# Editing a nanobody against a Spirochaetales glutaredoxin

The target is a glutaredoxin from Spirochaetales: MSVTLILNGGIKSCCSVTPTEVVKNSVRSWLPEEVELKVIDITNEPYELSGLAATAEKYFKEKVYPLVYVKDQLAMIGGVPNKKELLGMVKGEIEFGITEKDIVEAAKSLGYAE

The starting nanobody, numbered sequentially along its chain: QVQLQESGGGLVQAGGSLKLSCTASGLTSHFPAYGWFRQIARKKREFVASIFSTSGRTNYLDSVKGRFIISRDDAKNTLYLQMNSLKPEDTAVYYCAAGDGLSVTVSAESYSYWGQGTQVTVSS

Co-folded model of the target and the binder:
Amino acid sequence: MSVTLILNGGIKSCCSVTPTEVVKNSVRSWLPEEVELKVIDITNEPYELSGLAATAEKYFKEKVYPLVYVKDQLAMIGGVPNKKELLGMVKGEIEFGITEKDIVEAAKSLGYAE
Amino acid sequence: QVQLQESGGGLVQAGGSLKLSCTASGLTSHFPAYGWFRQIARKKREFVASIFSTSGRTNYLDSVKGRFIISRDDAKNTLYLQMNSLKPEDTAVYYCAAGDGLSVTVSAESYSYWGQGTQVTVSS
Repeated sequence: MSVTLILNGGIKSCCSVTPTEVVKNSVRSWLPEEVELKVIDITNEPYELSGLAATAEKYFKEKVYPLVYVKDQLAMIGGVPNKKELLGMVKGEIEFGITEKDIVEAAKSLGYAE
Repeated sequence: QVQLQESGGGLVQAGGSLKLSCTASGLTSHFPAYGWFRQIARKKREFVASIFSTSGRTNYLDSVKGRFIISRDDAKNTLYLQMNSLKPEDTAVYYCAAGDGLSVTVSAESYSYWGQGTQVTVSS
């Protein structure tokens, strides 16, 4: 049972940046101890995206971050779920599953592809 | 511009059924995710059901599981909500929504396009 966050210097909003350490501490506090949490900040360490995340990066570039994985499956692109949503995905109560077709269709509708 | 239009709302007695429809117009592309939300006055919108257009996976609010069925007809570009065994607490304005499918589909923030809403009233 695992959750992985891949960040690009924290979570950025119009008015502030939530630092990666703060994000990590918040998410750790939401999750049961038996759930492994891995947090990668690409500004602090080299990290190469693969699979669906690499496909998403081709279209969305830096806007692909944050990337969120639950049980080693890509669950969210471009944001971090709130406590209730993340726990729901970990417990299997909320269905998720981003496919390559979803990424391509989103890129077209958002103007990143033809 | 994308326009979503709900229909099928109305007044029904408890235990009855209604089928809501939501038709998209002004679109040439389909959305990866669709949802139904409902709102009782002065409360925030409540998630009801969602469907991923590619995989067909669905999510439901616990209190409607087994009573409501979300579905989609791609050929007609129409989203449906079959509501069975209606209860007075199901009374609300129901909204359809469409989004990019890249975020949590049980969250209203994940949807960029919204219908105007249709009233469903369930009397005891």

Nothing here is measured; every structure and every effect on binding is a prediction.

## Step 1: N59T

Problem: Following N59T, how does the binder compare with the template, our best design at any given point?

Solution: It is predicted to bind far worse, so the starting design stays. In CDR2, N59 rests against target loop residue E95 and hydrogen bonds to its backbone. With threonine, the binder cannot be placed reliably. The shorter, branched side chain may be unable to reach that backbone.

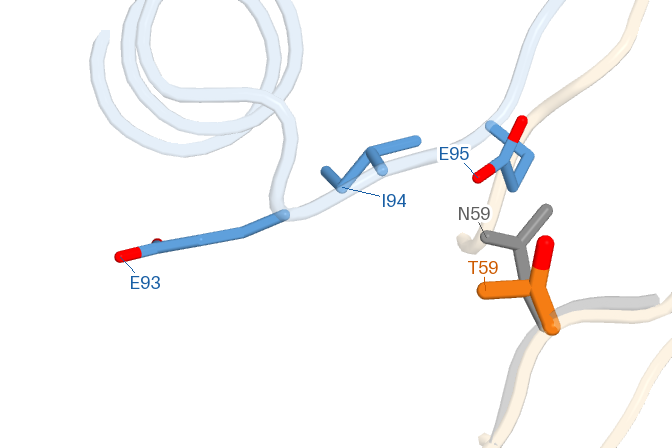
N59T laid onto the template's pose near target E93, I94 and E95, with the old side chain gray, the new one orange and target residues blue. Here and below, any dashes link polar atoms that lie close in one sampled model; the text goes by what most predictions agree on, which may be fewer bonds.

## Step 2: T54S

Problem: Assume T54S is introduced. Is binding predicted to drop?

Solution: No, it is predicted to rise, and this becomes the template. T54 in CDR2 touches target K101 and hydrogen bonds to target D102. Serine keeps both and adds a hydrogen bond to target T99, although binder L102 loses contact with target I103. Shedding the methyl group probably frees the hydroxyl to sit between its partners.

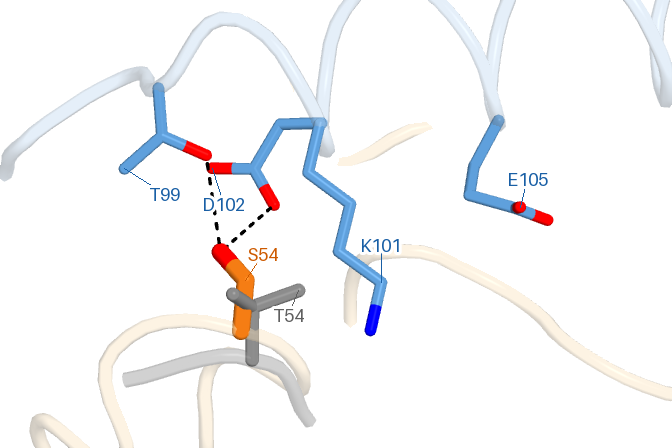
T54S with target T99, K101, D102 and E105.

## Step 3: F52L

Problem: Would F52L be worth keeping for binding purposes?

Solution: No, predicted binding declines, and the edit is dropped. F52 in CDR2 lies against target loop residue F96, whereas leucine only grazes target G97. Binder V104 picks up target P81, but that apparently cannot make up for the lost aromatic contact.

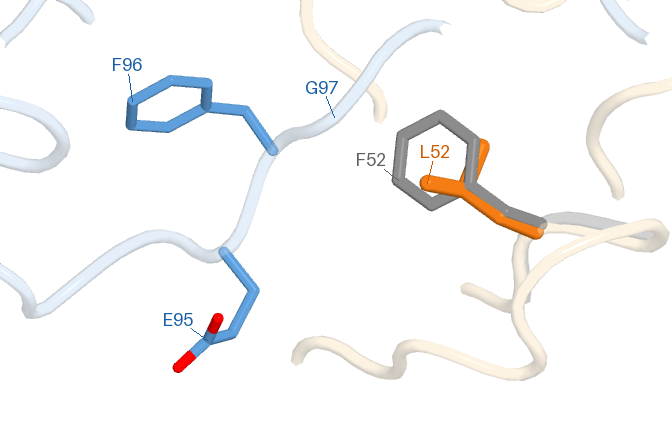
F52L with target E95, F96 and G97.

## Step 4: L102N

Problem: Is L102N a favorable change for binding?

Solution: No, it is predicted to be highly unfavorable, and the template stands. In CDR3, L102 nestles against target F60, I77 and A106, and its backbone hydrogen bonds to that of I77, on a strand. The asparagine variant has no dependable binding arrangement. A polar amide is probably a poor match for such greasy surroundings.

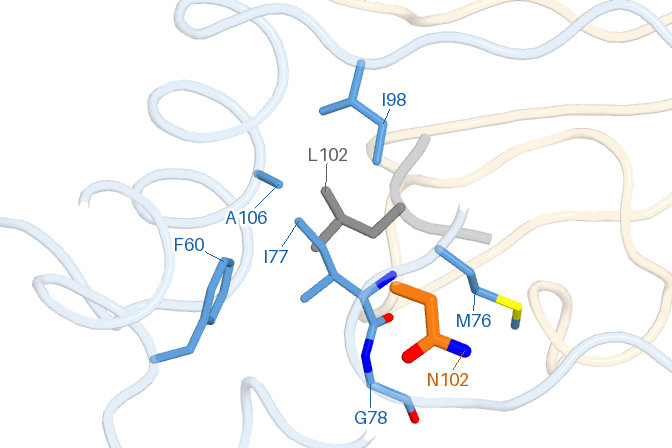
L102N with target F60, M76, I77, G78, I98 and A106.

## Step 5: F52L, T105P and V106T

Problem: How would you describe the combined impact of F52L, T105P and V106T?

Solution: Positive, by prediction, and all three enter the template. This time L52 retains the contact with target F96. In CDR3, T105 had no lasting partner, but P105 also meets F96, while T106 touches target I94 as valine did. Binder V104 gains target P81 and I94, and binder L102 regains target I103.

F52L alone was a setback, so context matters. Proline may stiffen the loop and help cover F96, but no edit here can be credited individually.

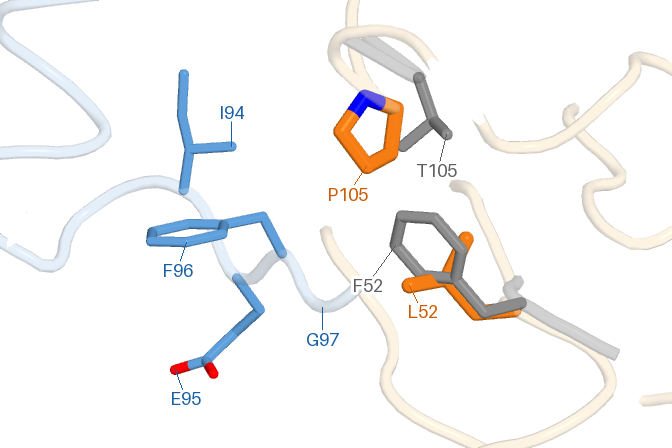
F52L and T105P with target I94, E95, F96 and G97.

## Step 6: P32Y, V104Y and T106Q

Problem: How would binding shift if the binder took on P32Y, V104Y and T106Q?

Solution: It would likely weaken sharply, so none is kept. P32 in CDR1 touches target helix residues D102 and E105. In CDR3, V104 sits among target P81, E85, M89 and I94, and T106 also meets I94. No trustworthy complex emerges for the variant. All three replacements are larger, so crowding is plausible, though the blame cannot be divided.

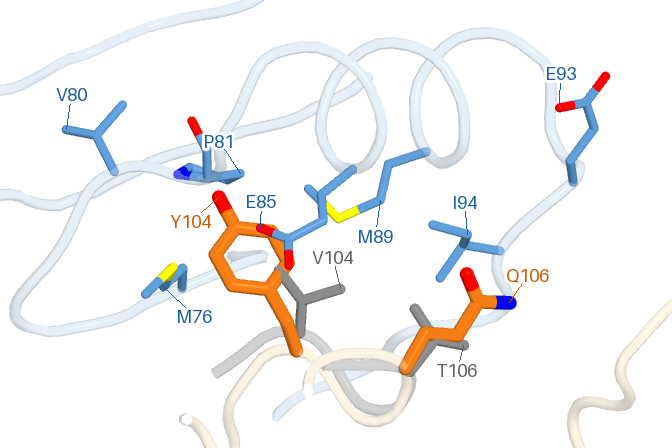
V104Y and T106Q laid onto the template's pose near target P81, E85, M89 and I94.

## Step 7: Y34M

Problem: Following Y34M, how does the binder compare with the template?

Solution: It is predicted to bind comparably, and the template keeps its tyrosine. Neither side chain at this CDR1 position engages the target consistently, which probably explains the indifference. Binder R57 gains contact with target E95, to no clear benefit.

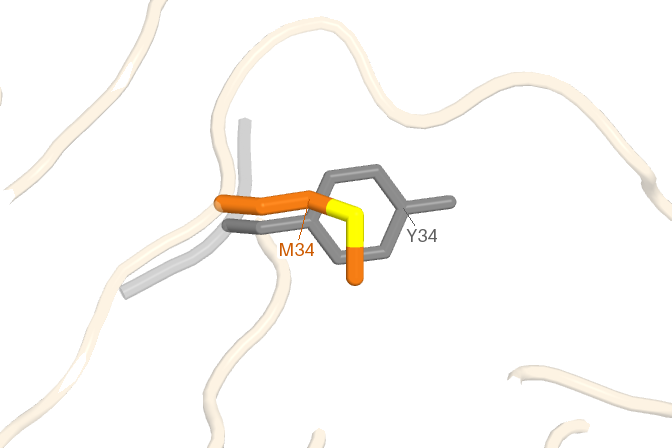
Y34M, with no target residue close enough to be drawn.

## Step 8: P32L

Problem: Assume P32L is introduced. Is binding predicted to drop?

Solution: Yes, it is predicted to drop, so proline stays. P32 touches target D102 and E105, while leucine holds only D102. Binder L102 gains target D102, but binder D100 loses target A106. Proline's compact, rigid ring may seat CDR1 better against this helix.

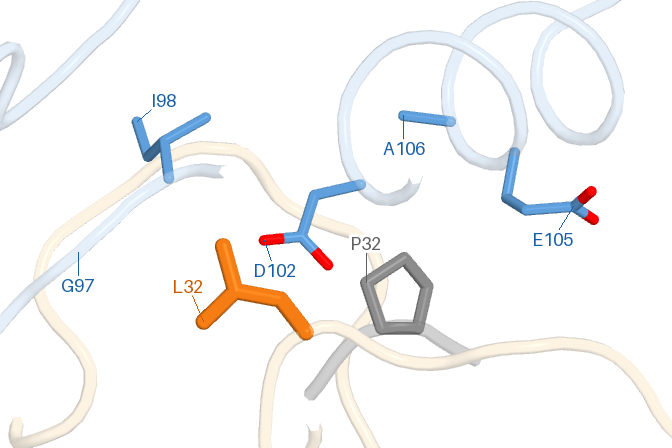
P32L with target D102, E105 and A106.

## Step 9: G101K

Problem: Would G101K be worth keeping for binding purposes?

Solution: Yes, predicted binding improves greatly, and this is the new template. Direct contacts hardly explain it: the CDR3 glycine skims target I98, and lysine only skims target I77. Next door, however, binder D100 now touches and hydrogen bonds to target S109, and binder R57 gains target E95. Lysine may favor a better loop shape, or its positive charge may suit this acidic target surface.

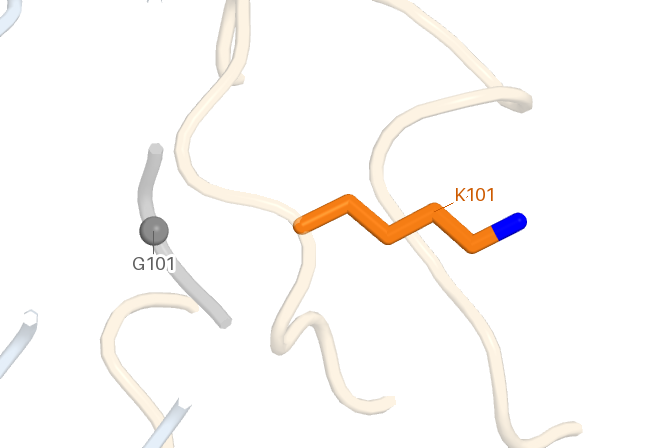
G101K, with the old binder laid onto the new pose and no target residue close enough to be drawn.

## Step 10: S54I, N59R and S107I

Problem: Are S54I, N59R and S107I together favorable for binding?

Solution: No, the prediction is strongly unfavorable, and all are discarded. In the template, S54 hydrogen bonds to target T99 and D102, N59 lies against target I94 and bonds to the E95 backbone, and S107 in CDR3 brushes target E85. The variant's placement is uncertain. Isoleucine has no hydroxyl and arginine is much longer than asparagine, so either CDR2 edit could disrupt those bonds.

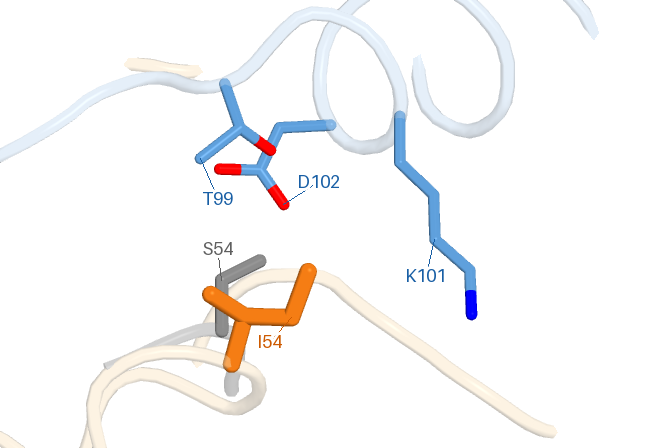
S54I laid onto the template's pose near target T99, K101 and D102.

## Step 11: D100S

Problem: How would you describe the impact of D100S on binding?

Solution: Negative, most likely, so aspartate stays. D100 in CDR3 leans on target helix residues S109 and L110 and hydrogen bonds to S109. Serine makes only glancing contact with these and target A106, and binder S54 loses its bond to target D102. Serine may simply be too short to replace the carboxylate.

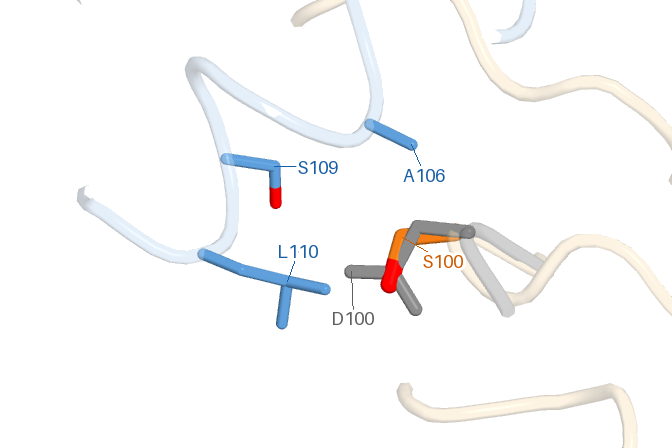
D100S with target A106, S109 and L110.

## Step 12: N59P

Problem: How would binding shift if the binder took on N59P?

Solution: It would likely weaken severely, and the template is unchanged. N59 contacts target I94 and E95, but with proline no convincing complex forms in the model. Proline cannot donate a hydrogen bond to the E95 backbone and may distort the binder's own. Like N59T, this suggests that asparagine's amide matters.

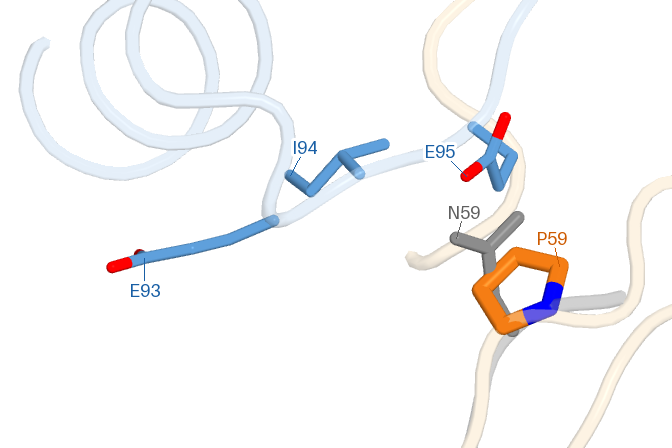
N59P laid onto the template's pose near target E93, I94 and E95.

## Step 13: D100I

Problem: Following D100I, how does the binder compare with the template?

Solution: It is predicted to bind far worse and is set aside. Isoleucine still rests against target S109 and L110 but cannot make aspartate's hydrogen bond to S109. Touching the helix is apparently not enough. Serine also lost that bond at a smaller cost, so branching near the backbone may add strain.

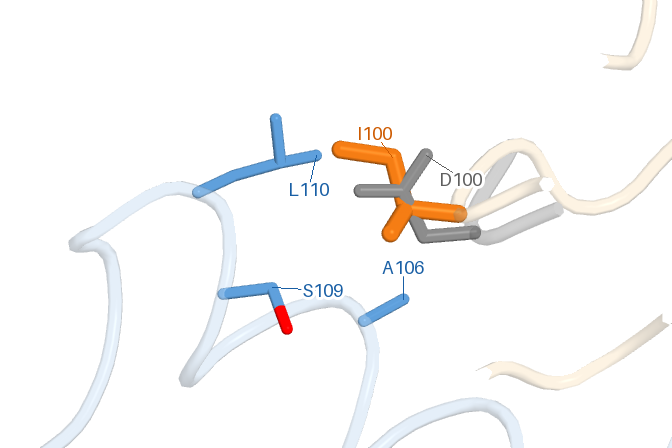
D100I with target A106, S109 and L110.

## Step 14: L52I, S107Y and Y113N

Problem: Assume L52I, S107Y and Y113N are introduced. Is binding predicted to drop?

Solution: Yes, it is predicted to drop steeply, and none carries forward. L52 meets target F96, S107 skims target E85, and Y113 in CDR3 hydrogen bonds to target S109. The variant finds no reliable fit. Reshaping position 52, enlarging 107 or shortening 113 could each be responsible.

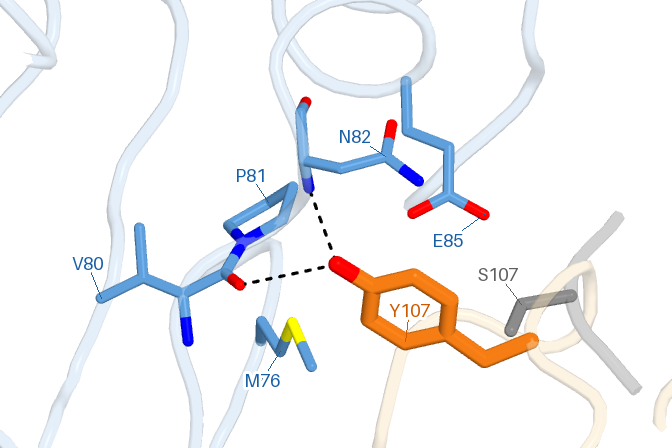
S107Y with target M76, P81, N82 and E85.

## Step 15: D100F

Problem: Would D100F be worth keeping for binding purposes?

Solution: No, predicted binding declines, so D100 remains. Phenylalanine gives up the hydrogen bond to target S109 and only brushes target A106 and L110. In CDR1, binder T28 and F31 now reach S109, and P32 reaches target E105. Those gains may explain why the loss is milder than with isoleucine.

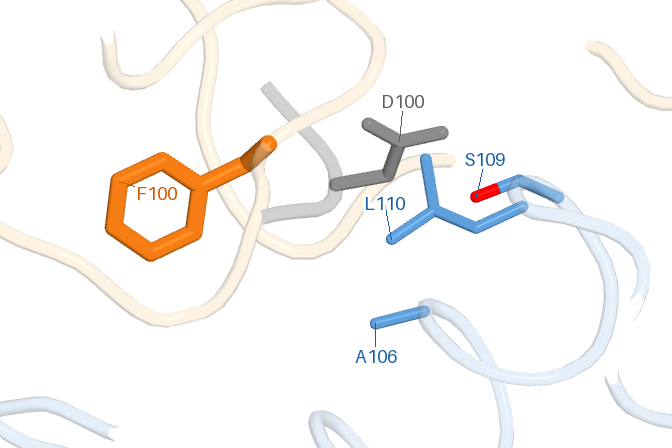
D100F with target A106, S109 and L110.

## Step 16: T106I

Problem: Is T106I a favorable change for binding?

Solution: No, it is expected to be very unfavorable, and threonine stays. Both side chains touch target I94, but with isoleucine, binder V104 loses its own contact there. The extra bulk may nudge CDR3 out of place, though the contacts only partly explain so large a decline.

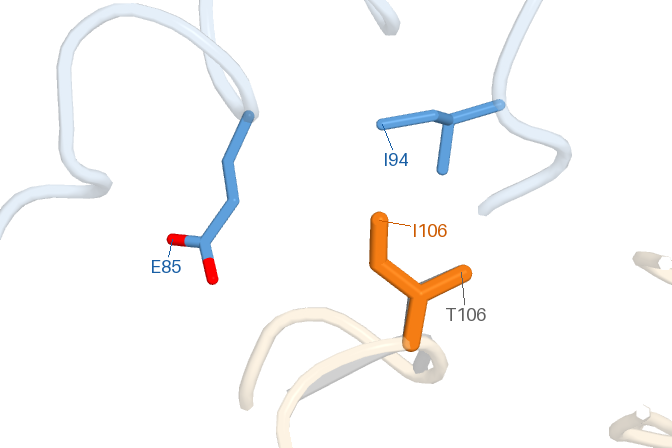
T106I with target E85 and I94.

## Step 17: H30W, T58D and D100T

Problem: How would you describe the combined impact of H30W, T58D and D100T?

Solution: Strongly negative, by prediction, so the template holds. H30 in CDR1 touches target K101 and E105 and hydrogen bonds to target D102; tryptophan keeps only E105. T100 meets target L110 but loses S109. D58 in CDR2 grazes target E95 as threonine did, now with a like charge. Binder L102 and P105 also lose target F60 and F96, respectively. The missing hydrogen bonds probably contribute, but no single cause is isolated.

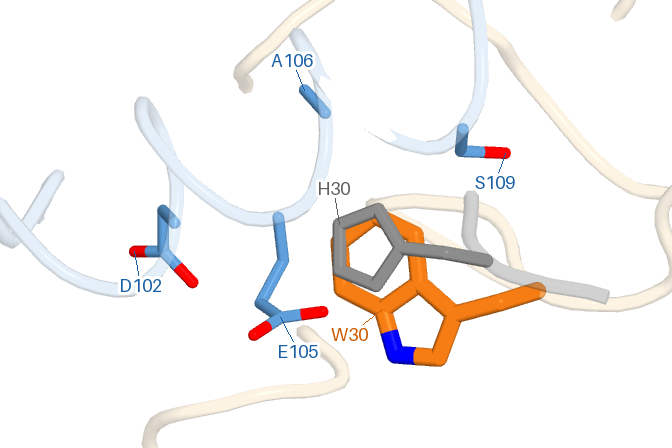
H30W near target D102, E105, A106 and S109, with the old binder laid onto the new pose.

## Step 18: S54R, P105M and Y113I

Problem: How would binding shift if the binder took on S54R, P105M and Y113I?

Solution: It would likely weaken a great deal, and the edits are left out. They replace the hydroxyls that bond to target T99 and D102 (from S54) and S109 (from Y113), along with the proline against target F96. The model settles on no clear arrangement. Arginine may be too large for a spot where serine outdid threonine, though any of the three could be at fault.

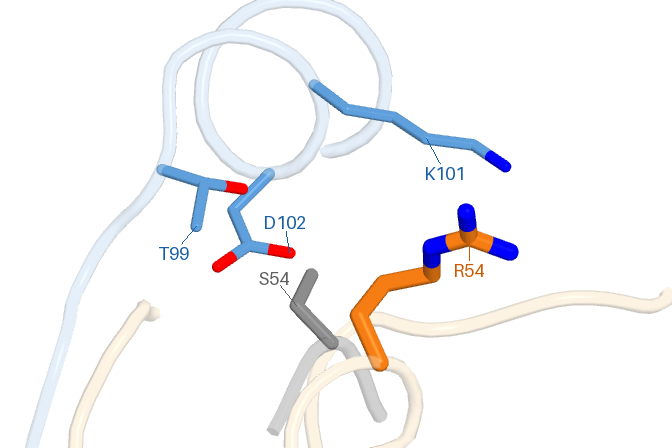
S54R laid onto the template's pose near target T99, K101 and D102.

## Step 19: K101V

Problem: Following K101V, how does the binder compare with the template?

Solution: It is predicted to bind far worse, so lysine stays. Binder K101 only skims target I77, and valine has no consistent partner, so contacts explain little. Since glycine and valine both trail lysine, its charge or its effect on loop shape may be what counts.

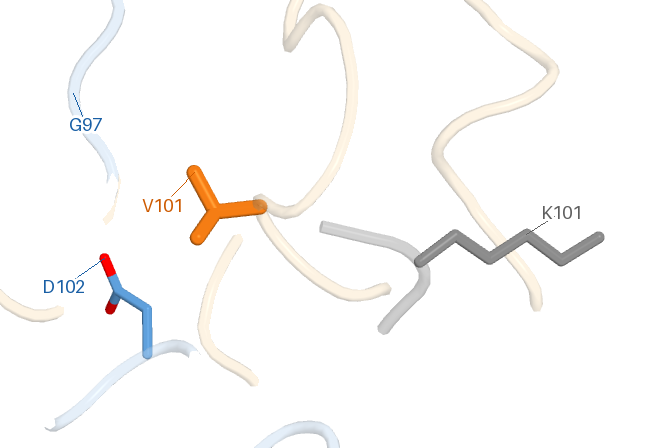
K101V near target G97 and D102, with the old binder laid onto the new pose.

## The final design

The best design carries F52L, T54S, G101K, T105P and V106T. It is predicted to bind far better than the start, with a confidently modelled interface.

Its sequence: QVQLQESGGGLVQAGGSLKLSCTASGLTSHFPAYGWFRQIARKKREFVASILSSSGRTNYLDSVKGRFIISRDDAKNTLYLQMNSLKPEDTAVYYCAAGDKLSVPTSAESYSYWGQGTQVTVSS

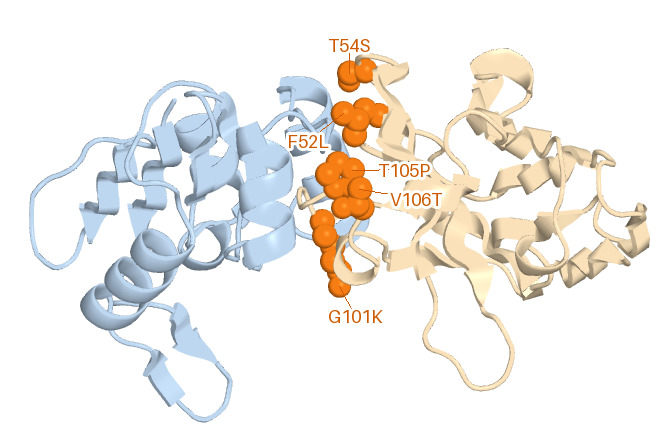
The final complex, with the target pale blue, the binder pale orange and side chains that differ from the start as orange spheres.

## What this target wants

The predictions favor a hydrophobic center supplied by CDR3. Binder L102 sits among target F60, I77, I98, I103 and A106, pairing its backbone with I77, while V104 covers target P81, E85, M89 and I94. Binder L52 and P105 share target F96, with T106 against target I94. That trio is favored as a set, and leucine at 52 is disfavored alone.

Around this center, the predictions favor well-fitted polar side chains: serine at 54 for target T99 and D102, asparagine at 59 for the target E95 backbone, and aspartate at 100 for target S109. Binder H30, R57 and Y113 add polar links to target D102, E95 and S109, respectively, though none is tested alone. Proline is preferred at binder position 32, and lysine at 101 despite its scant contact.

The changes to avoid, by these predictions, are a polar amide at binder position 102, extra bulk at 106, glycine or valine at 101, and replacements that sacrifice the hydrogen bonds at 59 or 100.